# A minibinder for a carboxymuconolactone decarboxylase family protein

The starting design is a 79-residue, three-helix minibinder that sits against a mostly helical face of its target, a carboxymuconolactone decarboxylase family protein.

Target sequence: MRSIVPGMPETGELNLRDGRLGEDLVEIGVVNVWSSLWAREGLSRRDRSLVTLGILMALGAEDELRSHVRIGLNNGLTRDEIAEVVYHASGYAGFPRAMAARKVAREALGE

Starting binder: SPRADAARVKAGISEVLKMVVQYIQKNPDATIEESEKFQQKALKEVKKLLSPKNAKRVEKIINDIGKDFIIKVIDFVHV

Binder helix 1 runs past target L16, E27 and W34 to S36, while helix 2 touches target M8. Helix 3 covers target W34 and W38 and makes polar contacts with the target's R45, E64, S67, R70, N74 and N75. Each variant changes one residue of the current lead, the best design up to that point. All structures and binding effects here are computed, and only experiments could confirm them.

Variant 1. With F76Q built into the binder, the target is predicted to find it a tighter partner. On helix 3, the phenylalanine rests against target V26, whereas glutamine hydrogen bonds to target E64. Binder K18 also gains contact with target L16 and V30, so the benefit may come from both places. F76Q is carried forward.

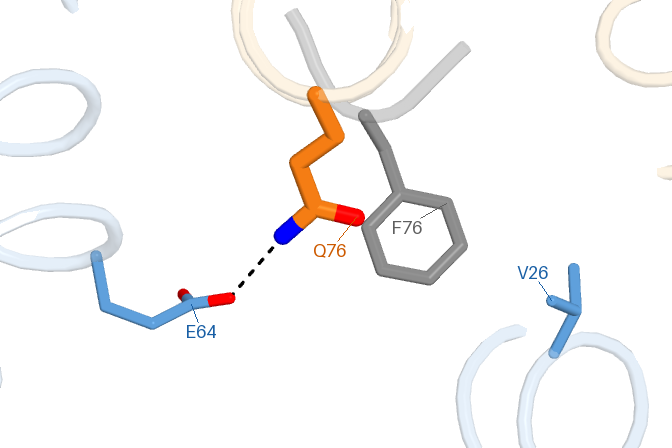
F76Q beside target V26 and E64, with the old side chain in gray, the new one in orange and target residues in blue. In every panel, a dashed line is a polar contact in that particular model; only those that persist from model to model count as bonds in the text.

Variant 2. The Q76K variant is expected to bind about as tightly as the current lead. The hydrogen bond to target E64 becomes a salt bridge, which suggests that a polar partner is enough and a full charge adds little. Q76 stays.

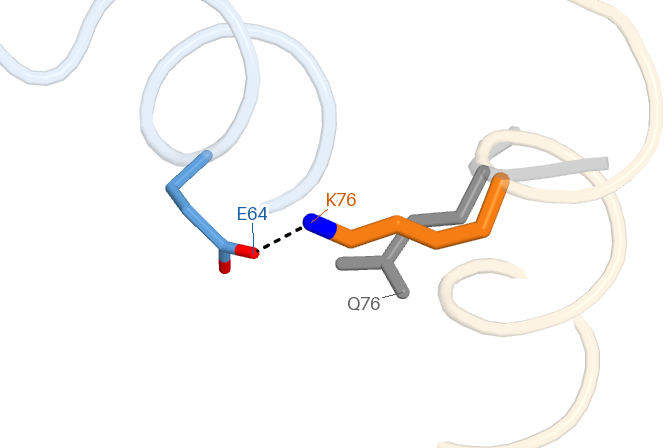
Q76K beside target E64.

Variant 3. Computed for I65W: essentially unaltered binding. This helix 3 isoleucine lies against target W34, W38 and R45. Tryptophan keeps both aromatic neighbors, touches target A39 and hydrogen bonds to the W38 backbone. A salt bridge forms between binder R57 and target E41 while another, from binder D68 to target R45, is lost. The changes may cancel, and I65 stays.

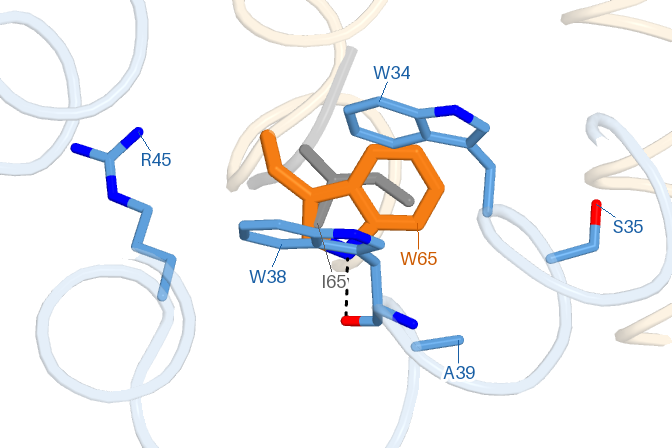
I65W among target W34, W38, A39 and R45.

Variant 4. If E15R goes into helix 1, the modelled binder is much the same partner for the target. Glutamate only grazes target L14, and the longer arginine settles against it, apparently without adding much. The lead keeps E15.

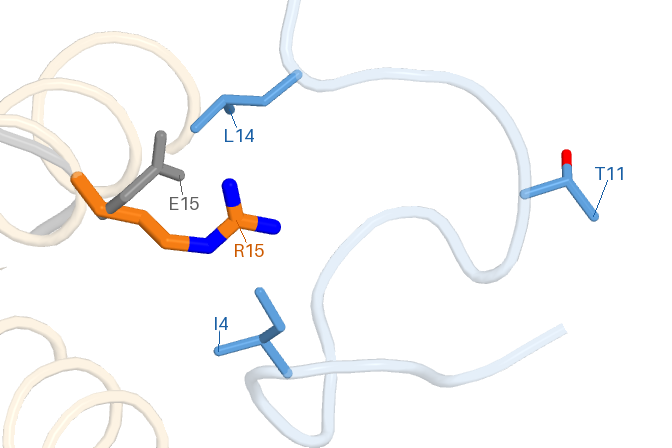
E15R near target I4, T11 and L14.

Variant 5. The I13L variant has about the same predicted affinity as the current lead. Both side chains reach from helix 1 to target S35, as suits two hydrophobic residues of equal size. Binder K10 loses its contact with target V31, and binder S14 a backbone hydrogen bond to target S35, at no evident cost. I13 stays.

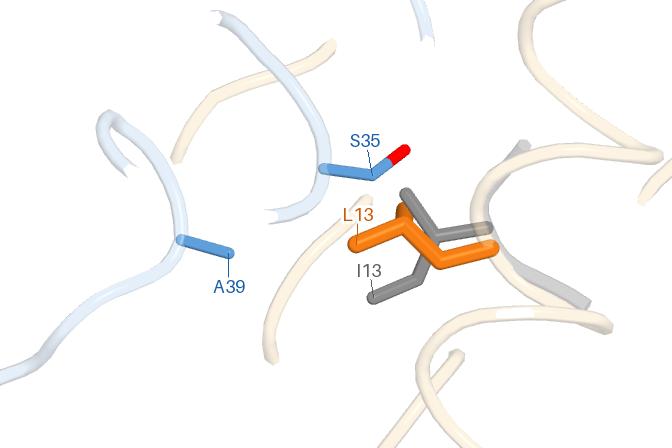
I13L near target S35 and A39.

Variant 6. For K10G, the calculation gives roughly unchanged binding. The helix 1 lysine touches target V31 and hydrogen bonds to target S36, while glycine just brushes target S35. Binder I65 also slips off target W34. The lysine's contacts appear dispensable, but removing them gains nothing, so K10 remains.

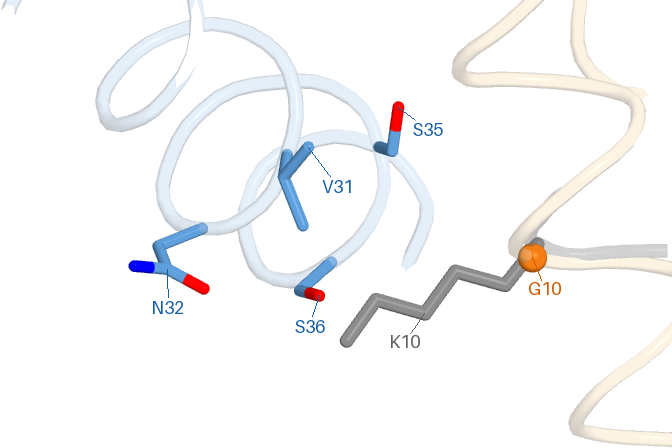
K10G near target V31, N32, S35 and S36.

Variant 7. Put I65D into the binder, and the target is expected to find it a far looser partner. Isoleucine fits against target W34, W38 and R45, but the aspartate variant cannot be placed reliably on the target. Since tryptophan is tolerated here, the likely problem is a small, charged group facing an aromatic patch. I65 is kept.

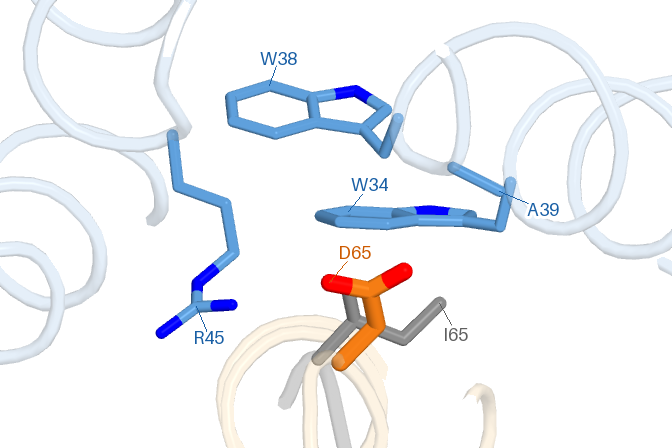
I65D with target W34, W38, A39 and R45.

Variant 8. The I71S variant is predicted to bind far less tightly than the current lead. The binder's I71, on helix 3, leans on the target's own I71 and on its N74. With serine, no dependable bound arrangement emerges, plausibly because a small polar side chain cannot replace that hydrophobic surface. The isoleucine stays.

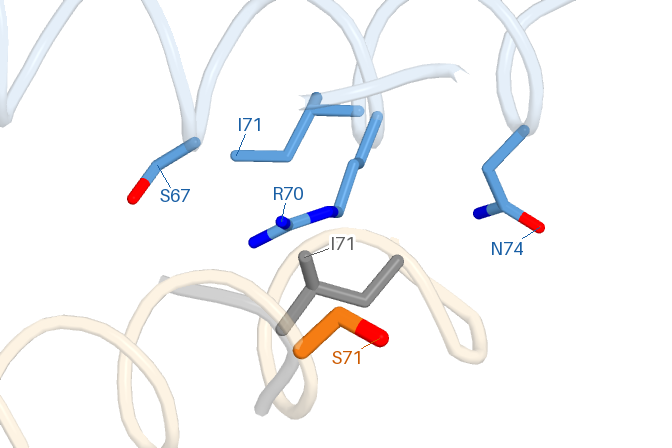
I71S laid onto the earlier design's pose, with target S67, R70, I71 and N74.

Variant 9. Computed for D68E: much weaker binding. From helix 3, aspartate touches target W34 and I71, forms a salt bridge with target R45 and hydrogen bonds to target N74 and N75. Glutamate gives up those polar links and lies against target S67, R70 and I71 as the binder shifts. One extra methylene seems too much for this site, even with the charge preserved. D68 stays.

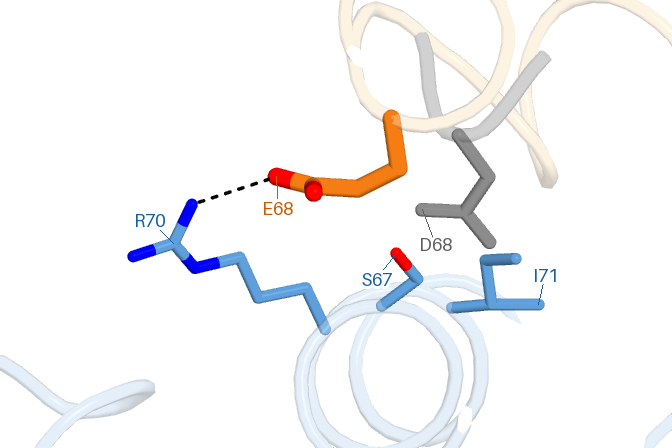
D68E with the old binder laid onto the new pose, beside target S67, R70 and I71.

Variant 10. With V79Q at its C-terminus, the binder becomes a tighter partner in the prediction. Valine hardly reaches target D63, while the longer, polar glutamine rests against it. Three more contacts appear: binder K60 forms a salt bridge with target E41, binder I65 touches target A39, and binder K67 hydrogen bonds to target N74. The gain may therefore be spread along helix 3. V79Q joins F76Q in the lead.

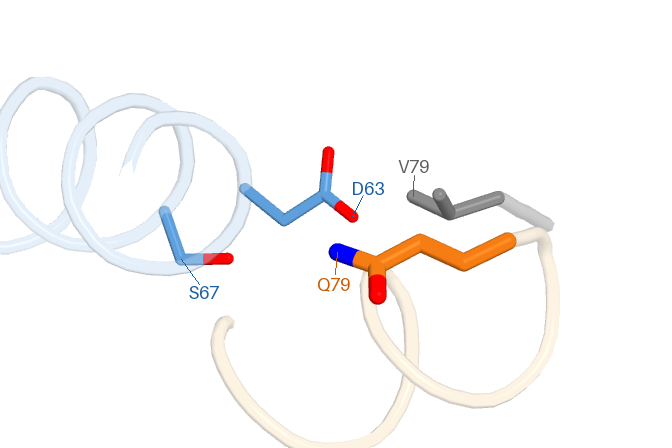
V79Q near target D63 and S67.

Variant 11. The D75W variant is modelled as binding less tightly than the current lead. This helix 3 aspartate hydrogen bonds to target S67 and pairs with the charge of target R70. Tryptophan spreads over target R66, S67 and R70 but makes neither bond, and the new polar links from binder K60 and K67 disappear. Added surface seems a poor substitute for an acid here, so D75 remains.

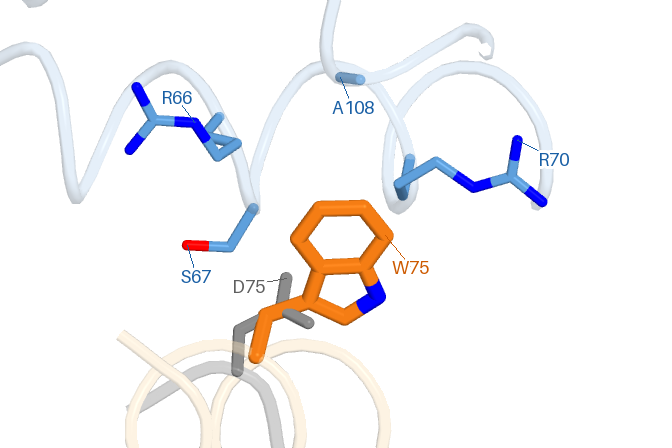
D75W near target R66, S67 and R70.

Variant 12. For D68K, predicted binding is much weaker. Lysine still touches target W34 and I71 and hydrogen bonds to target N74 and N75, but the salt bridge to target R45 is gone, as is the one from binder K60 to target E41. A long, positive side chain near an arginine probably brings both crowding and repulsion. The lead keeps D68.

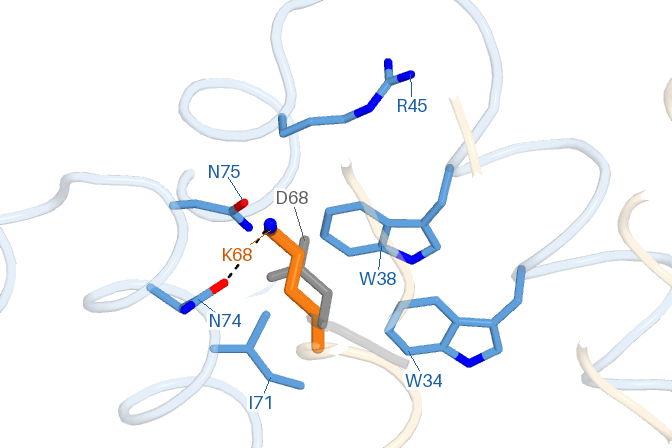
D68K among target W34, R45, I71, N74 and N75.

Variant 13. If K18L is engineered into helix 1, the target is expected to gain a tighter partner. Lysine contacts target L14, L16, E27 and V30, with a salt bridge to E27. Leucine touches only E27 and V30, while binder Q22 now meets target L16. A compact, helix-friendly hydrophobe may be easier to bury here than a charge. K18L is carried forward.

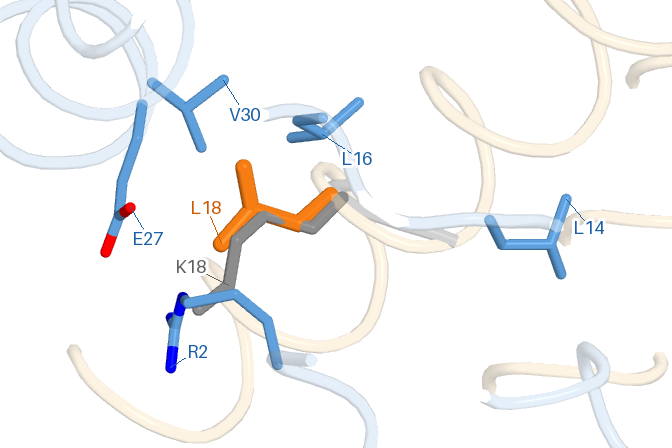
K18L near target L14, L16, E27 and V30.

Variant 14. The D68S variant is computed to bind about as tightly as the current lead. Serine loses the salt bridge to target R45 but keeps the contacts with target W34 and I71 and the hydrogen bonds to target N74 and N75. Alongside the glutamate and lysine results, this suggests that being short and polar matters more than being negative. D68 is retained.

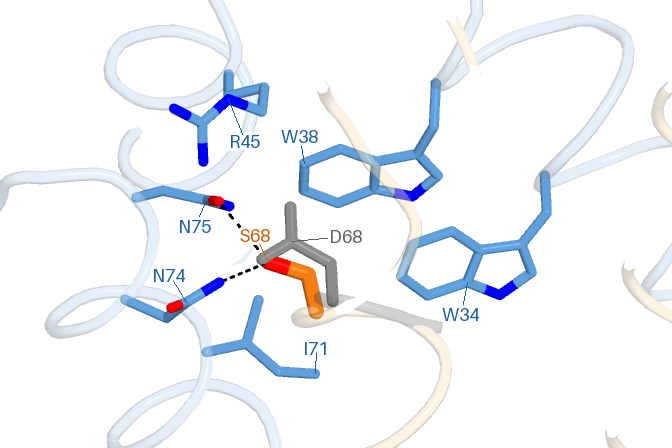
D68S among target W34, R45, I71, N74 and N75.

Variant 15. Computed for K10I: weaker binding. Isoleucine loses the lysine's hydrogen bond to target S36 and only skims target V31, S35 and S36. Yet glycine gives up that bond without penalty in an earlier lead, so the contacts alone do not explain the drop. K10 stays.

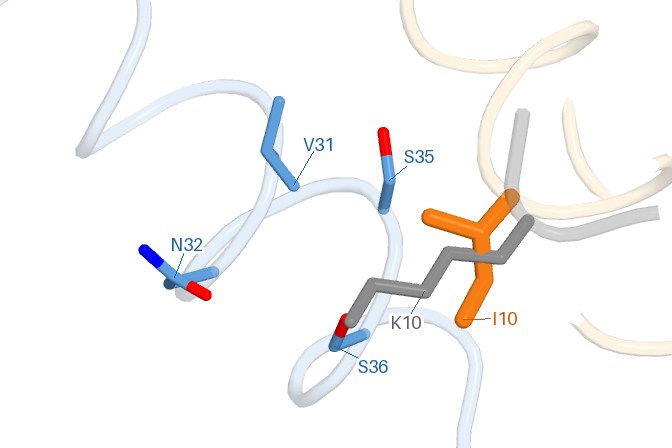
K10I near target V31, N32, S35 and S36.

Variant 16. With F38W in helix 2, the target is predicted to find its partner little changed. Both rings lie against target M8, and tryptophan also reaches target G7. More coverage of this loop appears to offer little, and F38 remains.

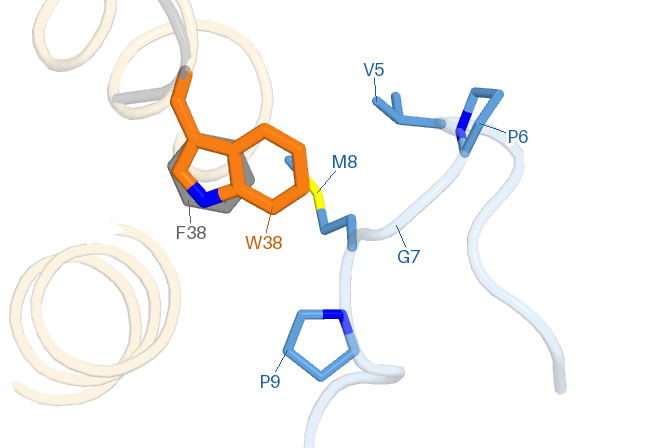
F38W beside target residues V5 to P9.

Variant 17. The S14Y variant is expected to bind far less tightly than the current lead. Serine ties helix 1 to target S35 through side-chain and backbone hydrogen bonds. Tyrosine instead lies across target E27, V30 and V31 and hydrogen bonds to E27. Binder K10 loses its hold on target V31 and S36, and binder L18 leaves target E27. The ring probably needs more room than this close approach allows, so S14 stays.

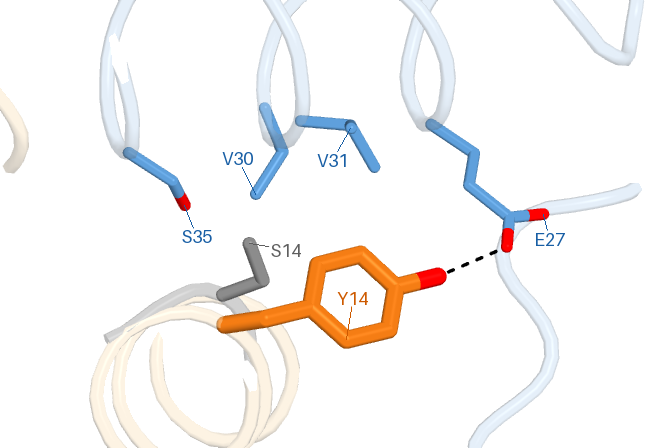
S14Y near target E27, V30, V31 and S35.

Variant 18. For K41M, modelled binding is about the same. The helix 2 lysine touches target M8, whereas methionine makes no consistent contact with the target, which suggests that this position contributes little. K41 is kept.

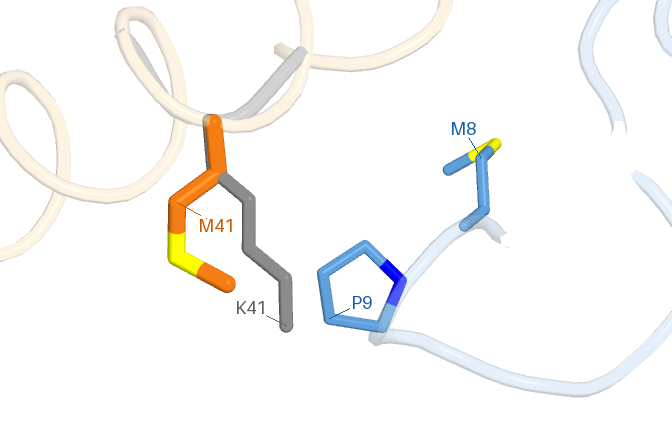
K41M near target M8 and P9.

The best design of the series is K18L/F76Q/V79Q. It has a confidently modelled interface and is predicted to bind far better than the start.

Final binder: SPRADAARVKAGISEVLLMVVQYIQKNPDATIEESEKFQQKALKEVKKLLSPKNAKRVEKIINDIGKDFIIKVIDQVHQ

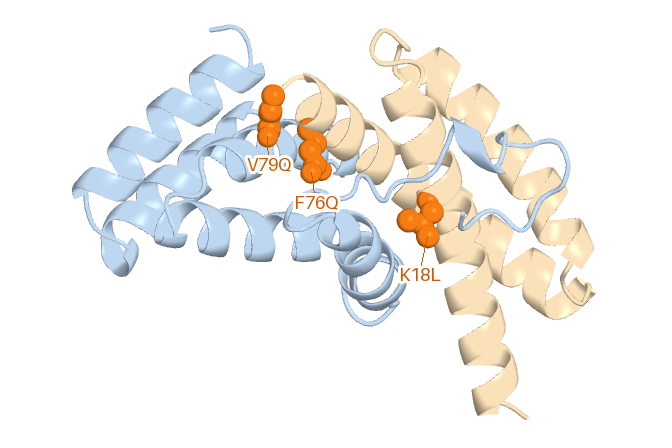
The whole final complex, with the target in pale blue, the binder in pale orange and the side chains of K18L/F76Q/V79Q as orange spheres.

For this target, the predictions favor a binder anchored through helix 3. They call for a hydrophobic residue at binder position 65 against target W34 and W38, and another at 71 against target I71 and N74. Between them, position 68 suits a short hydrogen-bonding side chain, aspartate or serine, facing target N74 and N75, while 75 suits an aspartate beside target S67 and R70. Polar residues are favored at the binder's end, with glutamine or lysine at 76 and glutamine at 79, although the bond from Q76 to target E64 is not evident in the final model. On helix 1, the preference is for a small serine at 14 against target S35 and a leucine at 18 against target E27 and V30.

The predictions argue against aspartate at binder position 65, serine at 71, long charged residues at 68, bulky aromatics at 14 or 75, and isoleucine at 10. The substitutions tried at 13, 15, 38 and 41 make little computed difference.